Designing a nanobody against a phage tail assembly chaperone

A tryptophan, set in a helix right beside a methionine, was the landmark of the site we will be looking at. It belonged to our target, a phage tail assembly chaperone, and the binder was a nanobody. All structures and binding effects here were predicted by computation, and none was measured in a laboratory.

Here is the target: MSLSKDQIFAAEDTGLLKVHVPEWNGDVYIRVMSVGERDAYENEWQRKKDTGVDDFRTKFLVRCLVDENGVRLFDNGDVAKLATKSARVMNRLWMAAMEHNSLSDTSIEELAKNSDPGPQAGHS

And here is the starting nanobody: EVQLLESGGGEVQPGGSLRLSCAASGFTFIILFMSWYRQAPGKQREWVSVIFSSGSINYAESVKGRFTISRDNAKNTLYLQMSSLRAEDTAVYYCTSVTVDKAKNGELSKYWGQGTLVTVKP

Predicted structure:
């Protein structure tokens, strides 16, 4: 049975991934970017003509770190401050965010080993 | 360790075409994106094109419409189809890969090939 336009728009197709951060004594959540948000992020990277990767992880994280209600914790102006946080914690969050967003060309086996989904996002 | 090996360079007349290849070996997985860069004699290295794992592609304005980047995931090979070549395209072309190493807690690593020379004769 093929889906209708209304069924597609009404469907919730993402969820939040809860990540416990012992170093920060709390939890953060990772959302899935929409196609439009993902496109805008990749285009922004291109416009900077950046040959390095120094900001790549942090710029991705400010867009997808959210609270338990799916509300962004950071805006794009927070990249520099967030980049001052521990590399160990930030890399762990980056890995979770990358996998939850299917950012890499990851094998089916690798995707099957990803973290458990967090609370369902209300809207995407 | 990851190795990137470019091939397909050579001499070509203006208006000609070449296809560069970049074979990836020794990967422990997860390629985030791959790019082509070039460096002309006496010039700074410049970005040419990128292909993200999402399939998104971007080009430097100087090559847009003339170059096509593509990737064959089954062969772990990146391609650059170059058409309508001009003298200013003469350069050593480098393949790069940004990878994520899950064993190193998600650390990003950027790898470079040794380069392949493209010469467009005046």
């Amino acid at each position: 049975m093929s889906l209708s336009k209304d069924q597609i728009f009404a469907a919730e197709d993402t969820g939040l991934l809860k990540v416990h951060v012992p170093e920060w004594n709390g939890d953060v959540y990772i959302r899935v970017m929409s196609v439009g948000e993902r496109d805008a992020y990749e285009n922004e990277w291109q416009r900077k003509k950046d040959t390095g990767v120094d900001d790549f992880r942090t710029k991705f994280l400010v867009r997808c770190l959210v609270d338990e209600n799916g509300v962004r914790l950071f805006d794009n102006g927070d990249v520099a401050k967030l980049a001052t946080k521990s590399a160990r914690v930030m890399n762990r969050l980056w890995m979770a965010a990358m996998e939850h967003n299917s950012l890499s060309d990851t094998s089916i086996e690798e995707l099957a080993k990803n973290s458990d989904p967090g609370p369902q996002a209300g809207h995407s | 360790e990851v190795q990137l090996l470019e091939s397909g360079g050579g001499e070509v007349q203006p208006g000609g075409s070449l296809r560069l290849s970049c074979a990836a070996s020794g990967f422990t997985f997860i390629i985030l994106f791959m790019s082509w860069y070039r460096q002309a004699p006496g010039k700074q290295r410049e970005w040419v094109s990128v292909i993200f794992s999402s399939g998104s592609i971007n080009y430097a304005e100087s090559v847009k419409g003339r170059f096509t980047i593509s990737r064959d995931n089954a062969k772990n090979t990146l391609y650059l189809q170059m058409s309508s070549l001009r003298a200013e395209d003469t350069a050593v072309y480098y393949c790069t890969s940004v990878t994520v190493d899950k064993a190193k807690n998600g650390e990003l690593s950027k790898y470079w090939g040794q380069g392949t020379l493209v010469t467009v004769k005046p």

That tryptophan was the target's Trp94. The starting nanobody, which could not be placed reliably on the target, served as the first lead, and each design was made from the current lead.

Design 1. Binding by the Ile30→Asn + Ser56→Asn variant was predicted to surpass that of the starting nanobody. There was now a credible complex to inspect. In CDR2, Asn56 rested against the target's Asp39 and hydrogen-bonded to Glu42 and Asn43, while Asn30 in CDR1 only grazed target residues Ser104, Asp105 and Thr106. An amide both donates and accepts hydrogen bonds, which plausibly suited these polar surfaces, but we cannot credit either swap alone. Both were carried forward.

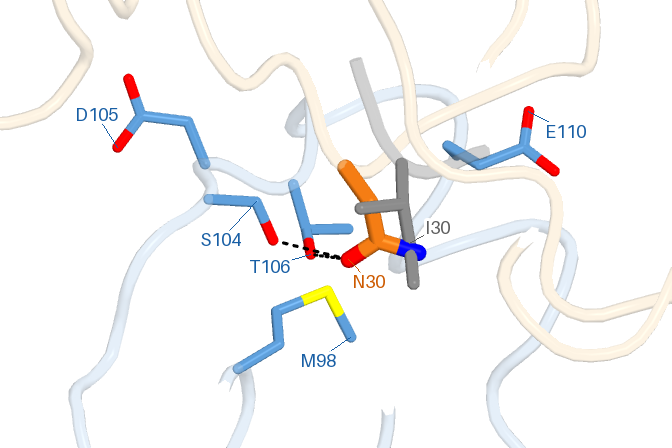
Ile30→Asn near target residues Ser104, Asp105 and Thr106, with the old side chain gray, the new one orange and the target's residues blue. These views use one predicted model apiece and draw its polar contacts as dashes; some don't hold up in repeat predictions, and the text doesn't count them.

Design 2. The modelled interaction of the Leu32→His + Asn105→Arg variant lost much of its strength against the current lead. Leu32 in CDR1 had nestled against the target's Phe56, Leu103 and Ser104, and Asn105 in CDR3 against its Asn91. Afterward, no dependable complex emerged. Polar histidine may have been a poor match for that largely greasy patch, though the long, charged arginine could also have been responsible.

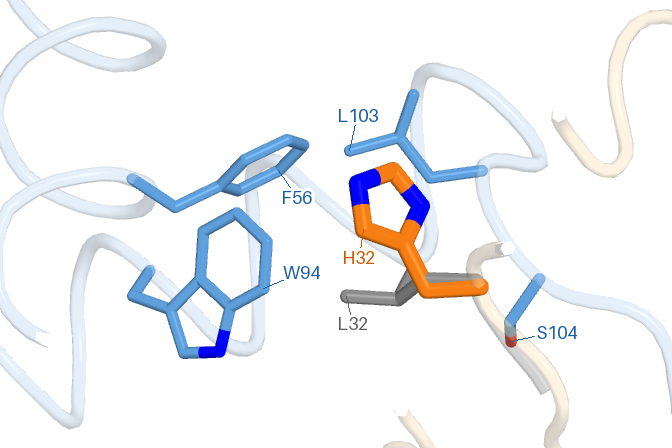
Leu32→His, laid onto the earlier design's pose, beside target residues Phe56, Trp94, Leu103 and Ser104.

Design 3. Where Phe52→Lys was made, the nanobody's predicted affinity fell steeply. This CDR2 ring had lain against the target's Glu42, so you might have expected lysine to find a salt bridge. Instead, the variant had no clear placement. The position seemed to need a broad, nonpolar face more than a complementary charge.

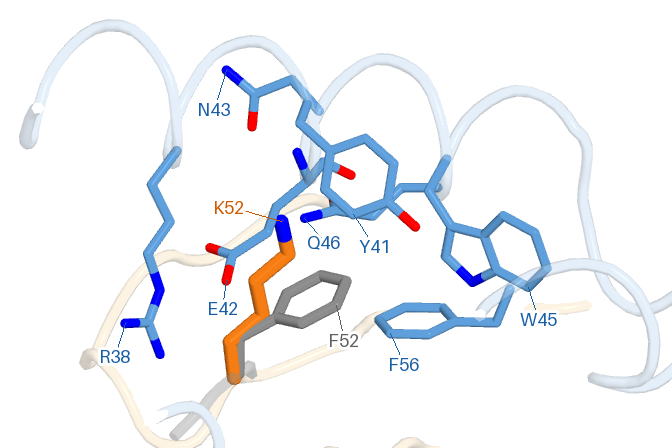
Phe52→Lys, overlaid on the earlier pose, with target residues Glu42, Trp45 and Phe56.

Design 4. The computed outcome of Ser54→Ile was a less stable complex. Ser54 in CDR2 had touched the target's Arg38 and hydrogen-bonded to its Glu42. Isoleucine kept the first contact but had no hydroxyl for the second, which probably explained the setback. Elsewhere, the binder's Lys102 gained contact with target Met98 and a salt bridge to Glu99, without making up the difference.

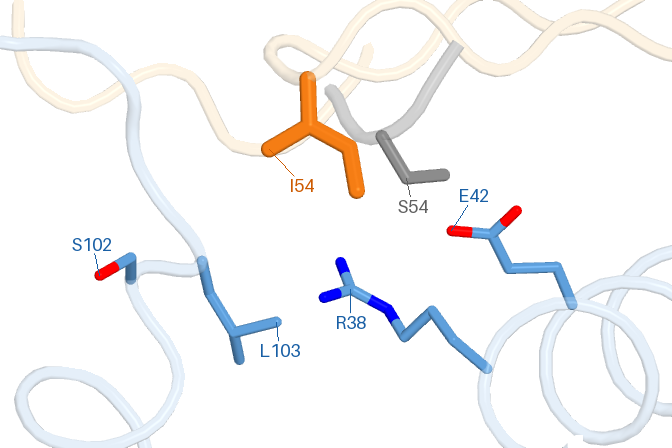
Ser54→Ile beside target residues Arg38 and Glu42.

Design 5. Predicted binding by the Val50→Gln variant exceeded that of the current lead. Old and new side chains at this CDR2 position both leaned on the target's Gln46, and a longer, polar one may have been the more compatible neighbor. The new contacts appeared elsewhere: binder Phe33 met target Val53, binder Phe52 met target Phe56, and binder Lys102 formed a salt bridge with target Glu99. Gln50 joined the lead.

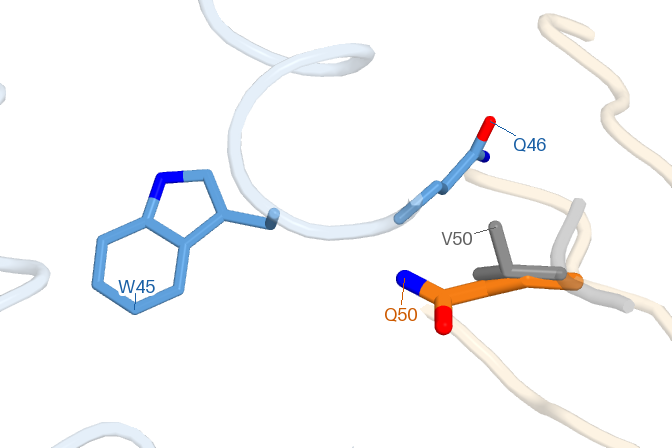
Val50→Gln next to target residues Trp45 and Gln46.

Design 6. The interaction made by the Val98→Thr + Lys102→Ala + Asn105→Ser variant was predicted to be far weaker than the current lead's. In CDR3, Val98 had contacted target Val53, Lys102 had lain along Met95 and paired with Glu99, and Asn105 had held Asn91 through packing and a backbone hydrogen bond. With all three changed, the nanobody found no convincing position. Losing the charge and putting a hydroxyl against valine were both plausible costs, but this design could not separate them.

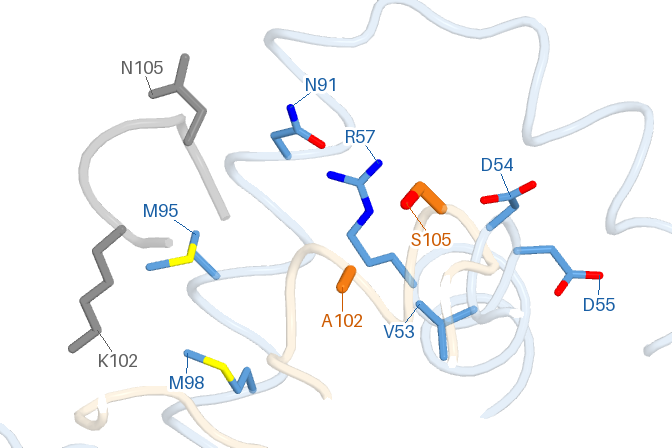
Lys102→Ala + Asn105→Ser, superimposed on the earlier pose, near target residues Asn91, Met95 and Met98.

Design 7. With Phe27→Tyr + Lys102→Arg + Asn105→Gly, the expected affinity was roughly preserved. Neither ring at position 27 in CDR1 touched the target consistently. Arg102 took over lysine's contacts with target Met95 and Glu99, as another long, positive side chain well might. Gly105 merely brushed the target's Asn91, Trp94 and Met95, suggesting that asparagine's firmer contact was dispensable in this combination. The current lead stayed.

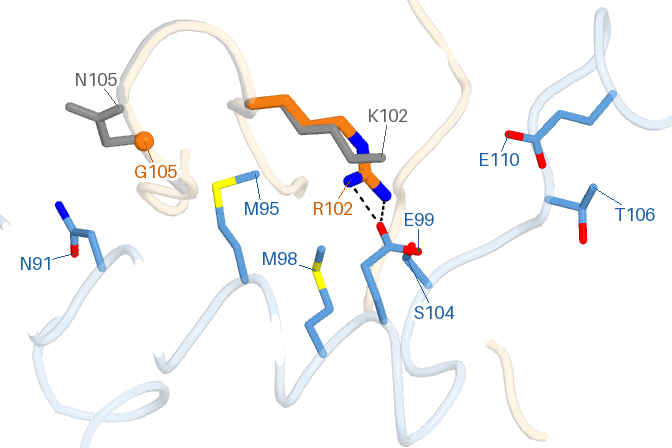
Lys102→Arg + Asn105→Gly with target residues Asn91, Met95 and Glu99.

Design 8. Together, Leu32→Tyr + Phe33→Leu + Asn105→Gly greatly destabilized the modelled complex. Leu32 had sat among the target's Phe56, Trp94, Leu103 and Ser104, with its CDR1 neighbor Phe33 against target Val53 and Phe56. No reliable arrangement remained. Because Gly105 had been tolerated in design 7, suspicion fell on CDR1, where tyrosine may have crowded the patch or leucine covered less than the ring it replaced.

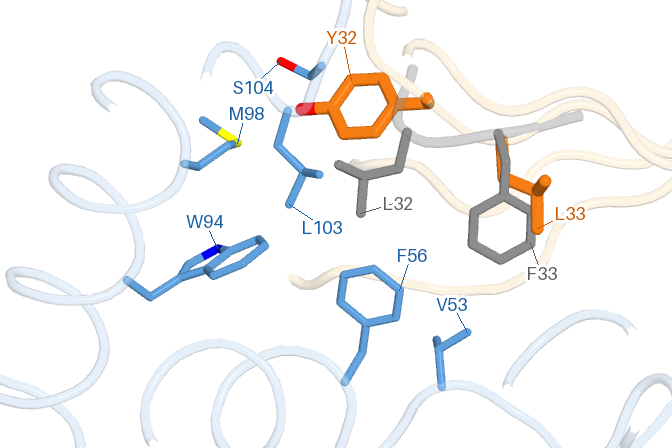
Leu32→Tyr + Phe33→Leu, laid onto the earlier pose, among target residues Val53, Phe56, Trp94 and Leu103.

Design 9. Computed binding by the Gln50→Leu variant trailed that of the current lead. Leucine still touched target Gln46, but the nanobody shifted. Its Phe33 traded the target's Val53 for Trp45, and its Phe52 came away from target Phe56. Glutamine had now outperformed both valine and leucine, so its polar tip may have helped to seat the binder.

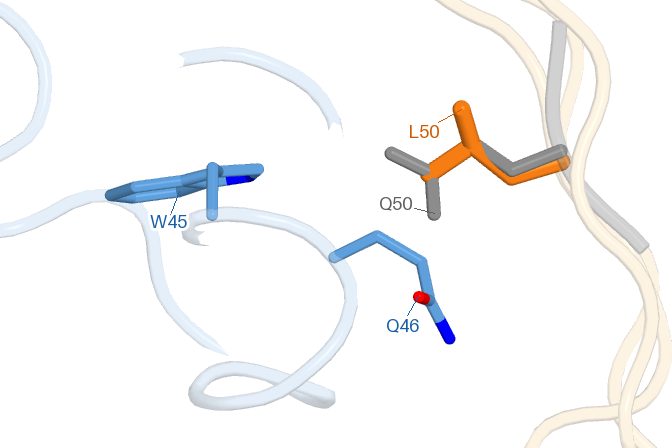
Gln50→Leu next to target residues Trp45 and Gln46.

Design 10. The predicted interaction of the Phe27→Tyr + Val98→Ile + Lys102→Arg variant gained greatly in strength over the current lead. Tyr27 just reached target Glu110, and Arg102 maintained the contacts with Met95 and Glu99. Ile98, one carbon larger than valine, spanned the target's Thr51 as well as Val53. The nanobody's framework also gained a hold on that loop, with Tyr37 hydrogen-bonding to the backbone of target Thr51 and Arg45 forming a salt bridge with target Asp50. The comparison with design 7 pointed toward Ile98, though that design also carried Gly105, so the effect was never isolated. All three swaps were kept.

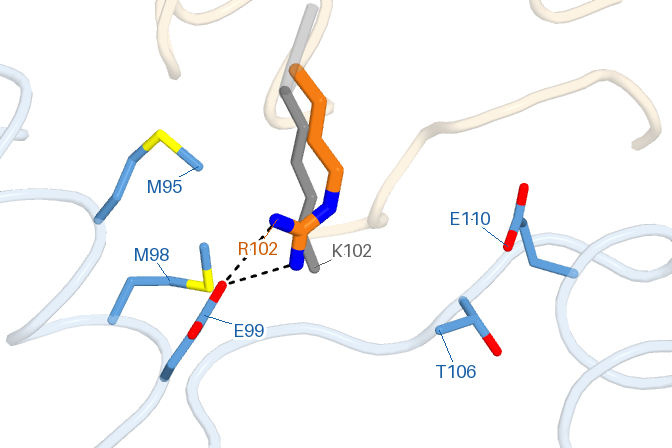
Lys102→Arg beside target residues Met95, Met98 and Glu99.

Design 11. Where Phe29→Ser + Asn30→Ile + Gln50→Val were made, the computed affinity dropped sharply. In CDR1, Phe29 had lain against target Ser107, their backbones hydrogen-bonded, and Asn30 had bonded to the backbone of target Asp105. Ser29 made no lasting contact, Ile30 settled against target Met98 and Ser104, and Val50 stayed on Gln46. The nanobody moved, costing its Ile31 a backbone bond to Asp105 and its Phe33 the contacts with Thr51 and Val53. Unfastening CDR1 probably mattered, but so might the return to valine.

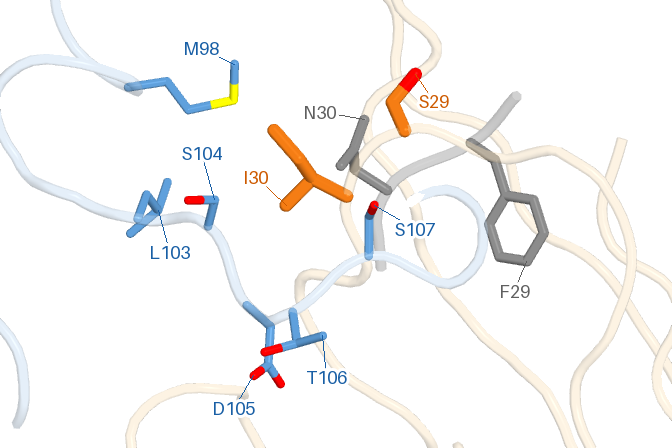
Phe29→Ser + Asn30→Ile near target residues Met98, Ser104, Asp105 and Ser107.

Design 12. The predicted result of Asn30→His was a much less stable complex. Histidine gave up the bond to the backbone of target Asp105, instead touching and hydrogen-bonding to Thr106. Farther off, the binder's Phe33 and Tyr37 lost links to target Thr51, and its Phe52 left Trp45, although its Lys110 gained a salt bridge to Asp50. Compact asparagine seemed to hold an alignment that the bulkier ring could not.

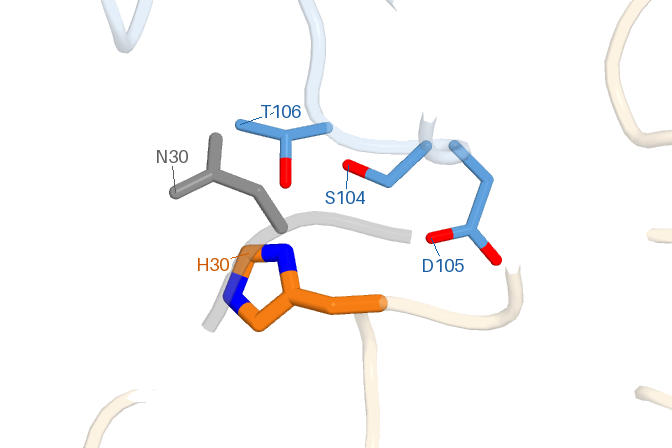
Asn30→His alongside target residues Ser104, Asp105 and Thr106.

Design 13. Binding by the Glu107→Asp variant was predicted to fall short of the current lead's. Glu107 in CDR3 had only skimmed target Arg57, whereas the shorter aspartate made a salt bridge to it and a hydrogen bond to Asn91. The binder's Phe33 and Asn105 also gained contacts, but its Asn56 and Thr96 lost hydrogen bonds to the target's Asp39 backbone and Thr51, respectively. The contacts alone did not explain this result.

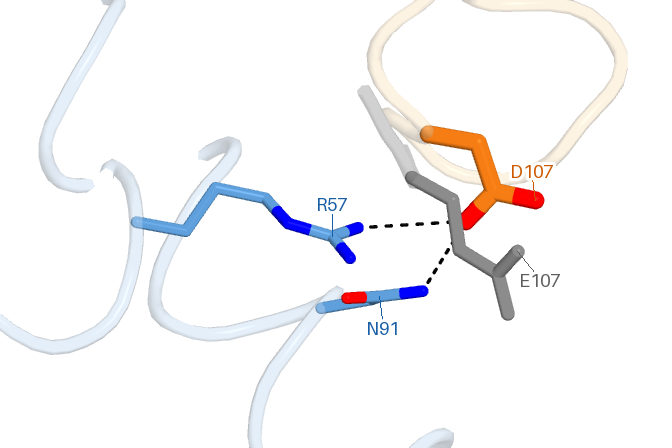
Glu107→Asp with target residues Arg57 and Asn91.

Design 14. The modelled interaction of the Phe29→Tyr + Phe52→Lys variant was far weaker than that of the current lead. Phe29 had held target Ser107, and Phe52 by now lay against the target's Glu42, Trp45 and Phe56. The variant could not be positioned with any certainty. Lysine alone had done the same in design 3, making it the likelier cause and leaving tyrosine's effect unknown.

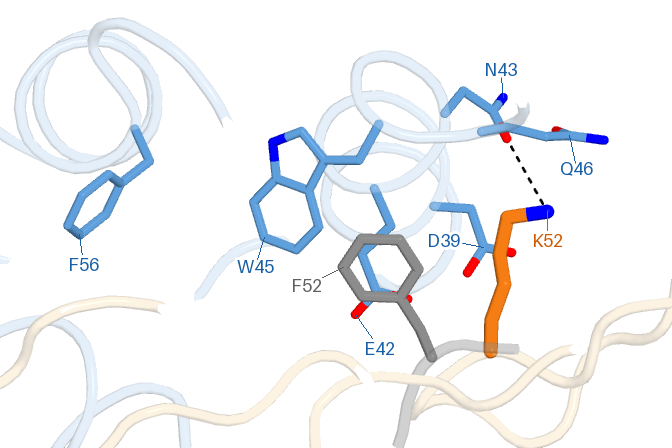
Phe52→Lys among target residues Glu42, Trp45 and Phe56.

Design 15. With Arg102→Asp, the nanobody's expected affinity plunged. Arginine had stretched along target Met95 and paired with Glu99, and its replacement left no trustworthy complex. Aspartate was probably too short for that packing, and it would have brought a negative charge toward the glutamate.

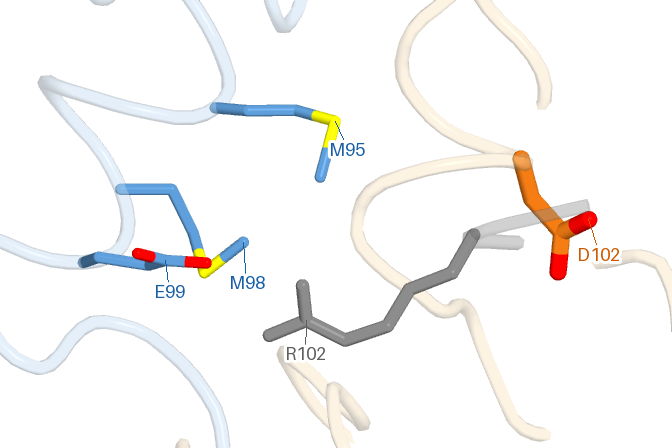
Arg102→Asp, overlaid on the earlier pose, near target residues Met95, Met98 and Glu99.

So the best overall was design 10, with a confidently modelled interface and far better predicted binding than the start. It carried Phe27→Tyr + Ile30→Asn + Val50→Gln + Ser56→Asn + Val98→Ile + Lys102→Arg.

Here is its sequence: EVQLLESGGGEVQPGGSLRLSCAASGYTFNILFMSWYRQAPGKQREWVSQIFSSGNINYAESVKGRFTISRDNAKNTLYLQMSSLRAEDTAVYYCTSITVDRAKNGELSKYWGQGTLVTVKP

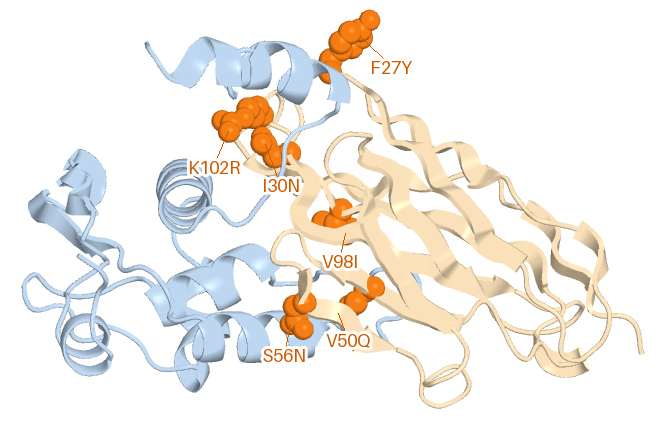
The whole final complex, with the target pale blue, the binder pale orange and the side chains that differ from the start as orange spheres.

What, then, did this target want from a binder? At the center, the predictions favored well-fitted nonpolar side chains: Leu32 against the target's Trp94, Phe56 and Leu103, aromatic Phe52 against its Trp45 and Phe56, and Phe33 and Ile98 against its Thr51 and Val53. Framework residues Tyr37 and Arg45 added polar links to that last loop.

Around the center, they favored particular polar partners on the binder. Asn30 and the neighboring CDR1 backbone followed the target from Asp105 to Ser107, Ser54 and Asn56 hydrogen-bonded to its Glu42, and Gln50 lay beside its Gln46. Position 102 called for a long, positive side chain facing target Met95 and Glu99.

The predictions argued against lysine at binder position 52, aspartate at 102 or 107, histidine at 30, and aliphatic side chains at 50 or 54, and less directly against disturbing Leu32 and Phe33. And remember that a new salt bridge did not guarantee better predicted binding, so judge each swap by what happens across the whole interface.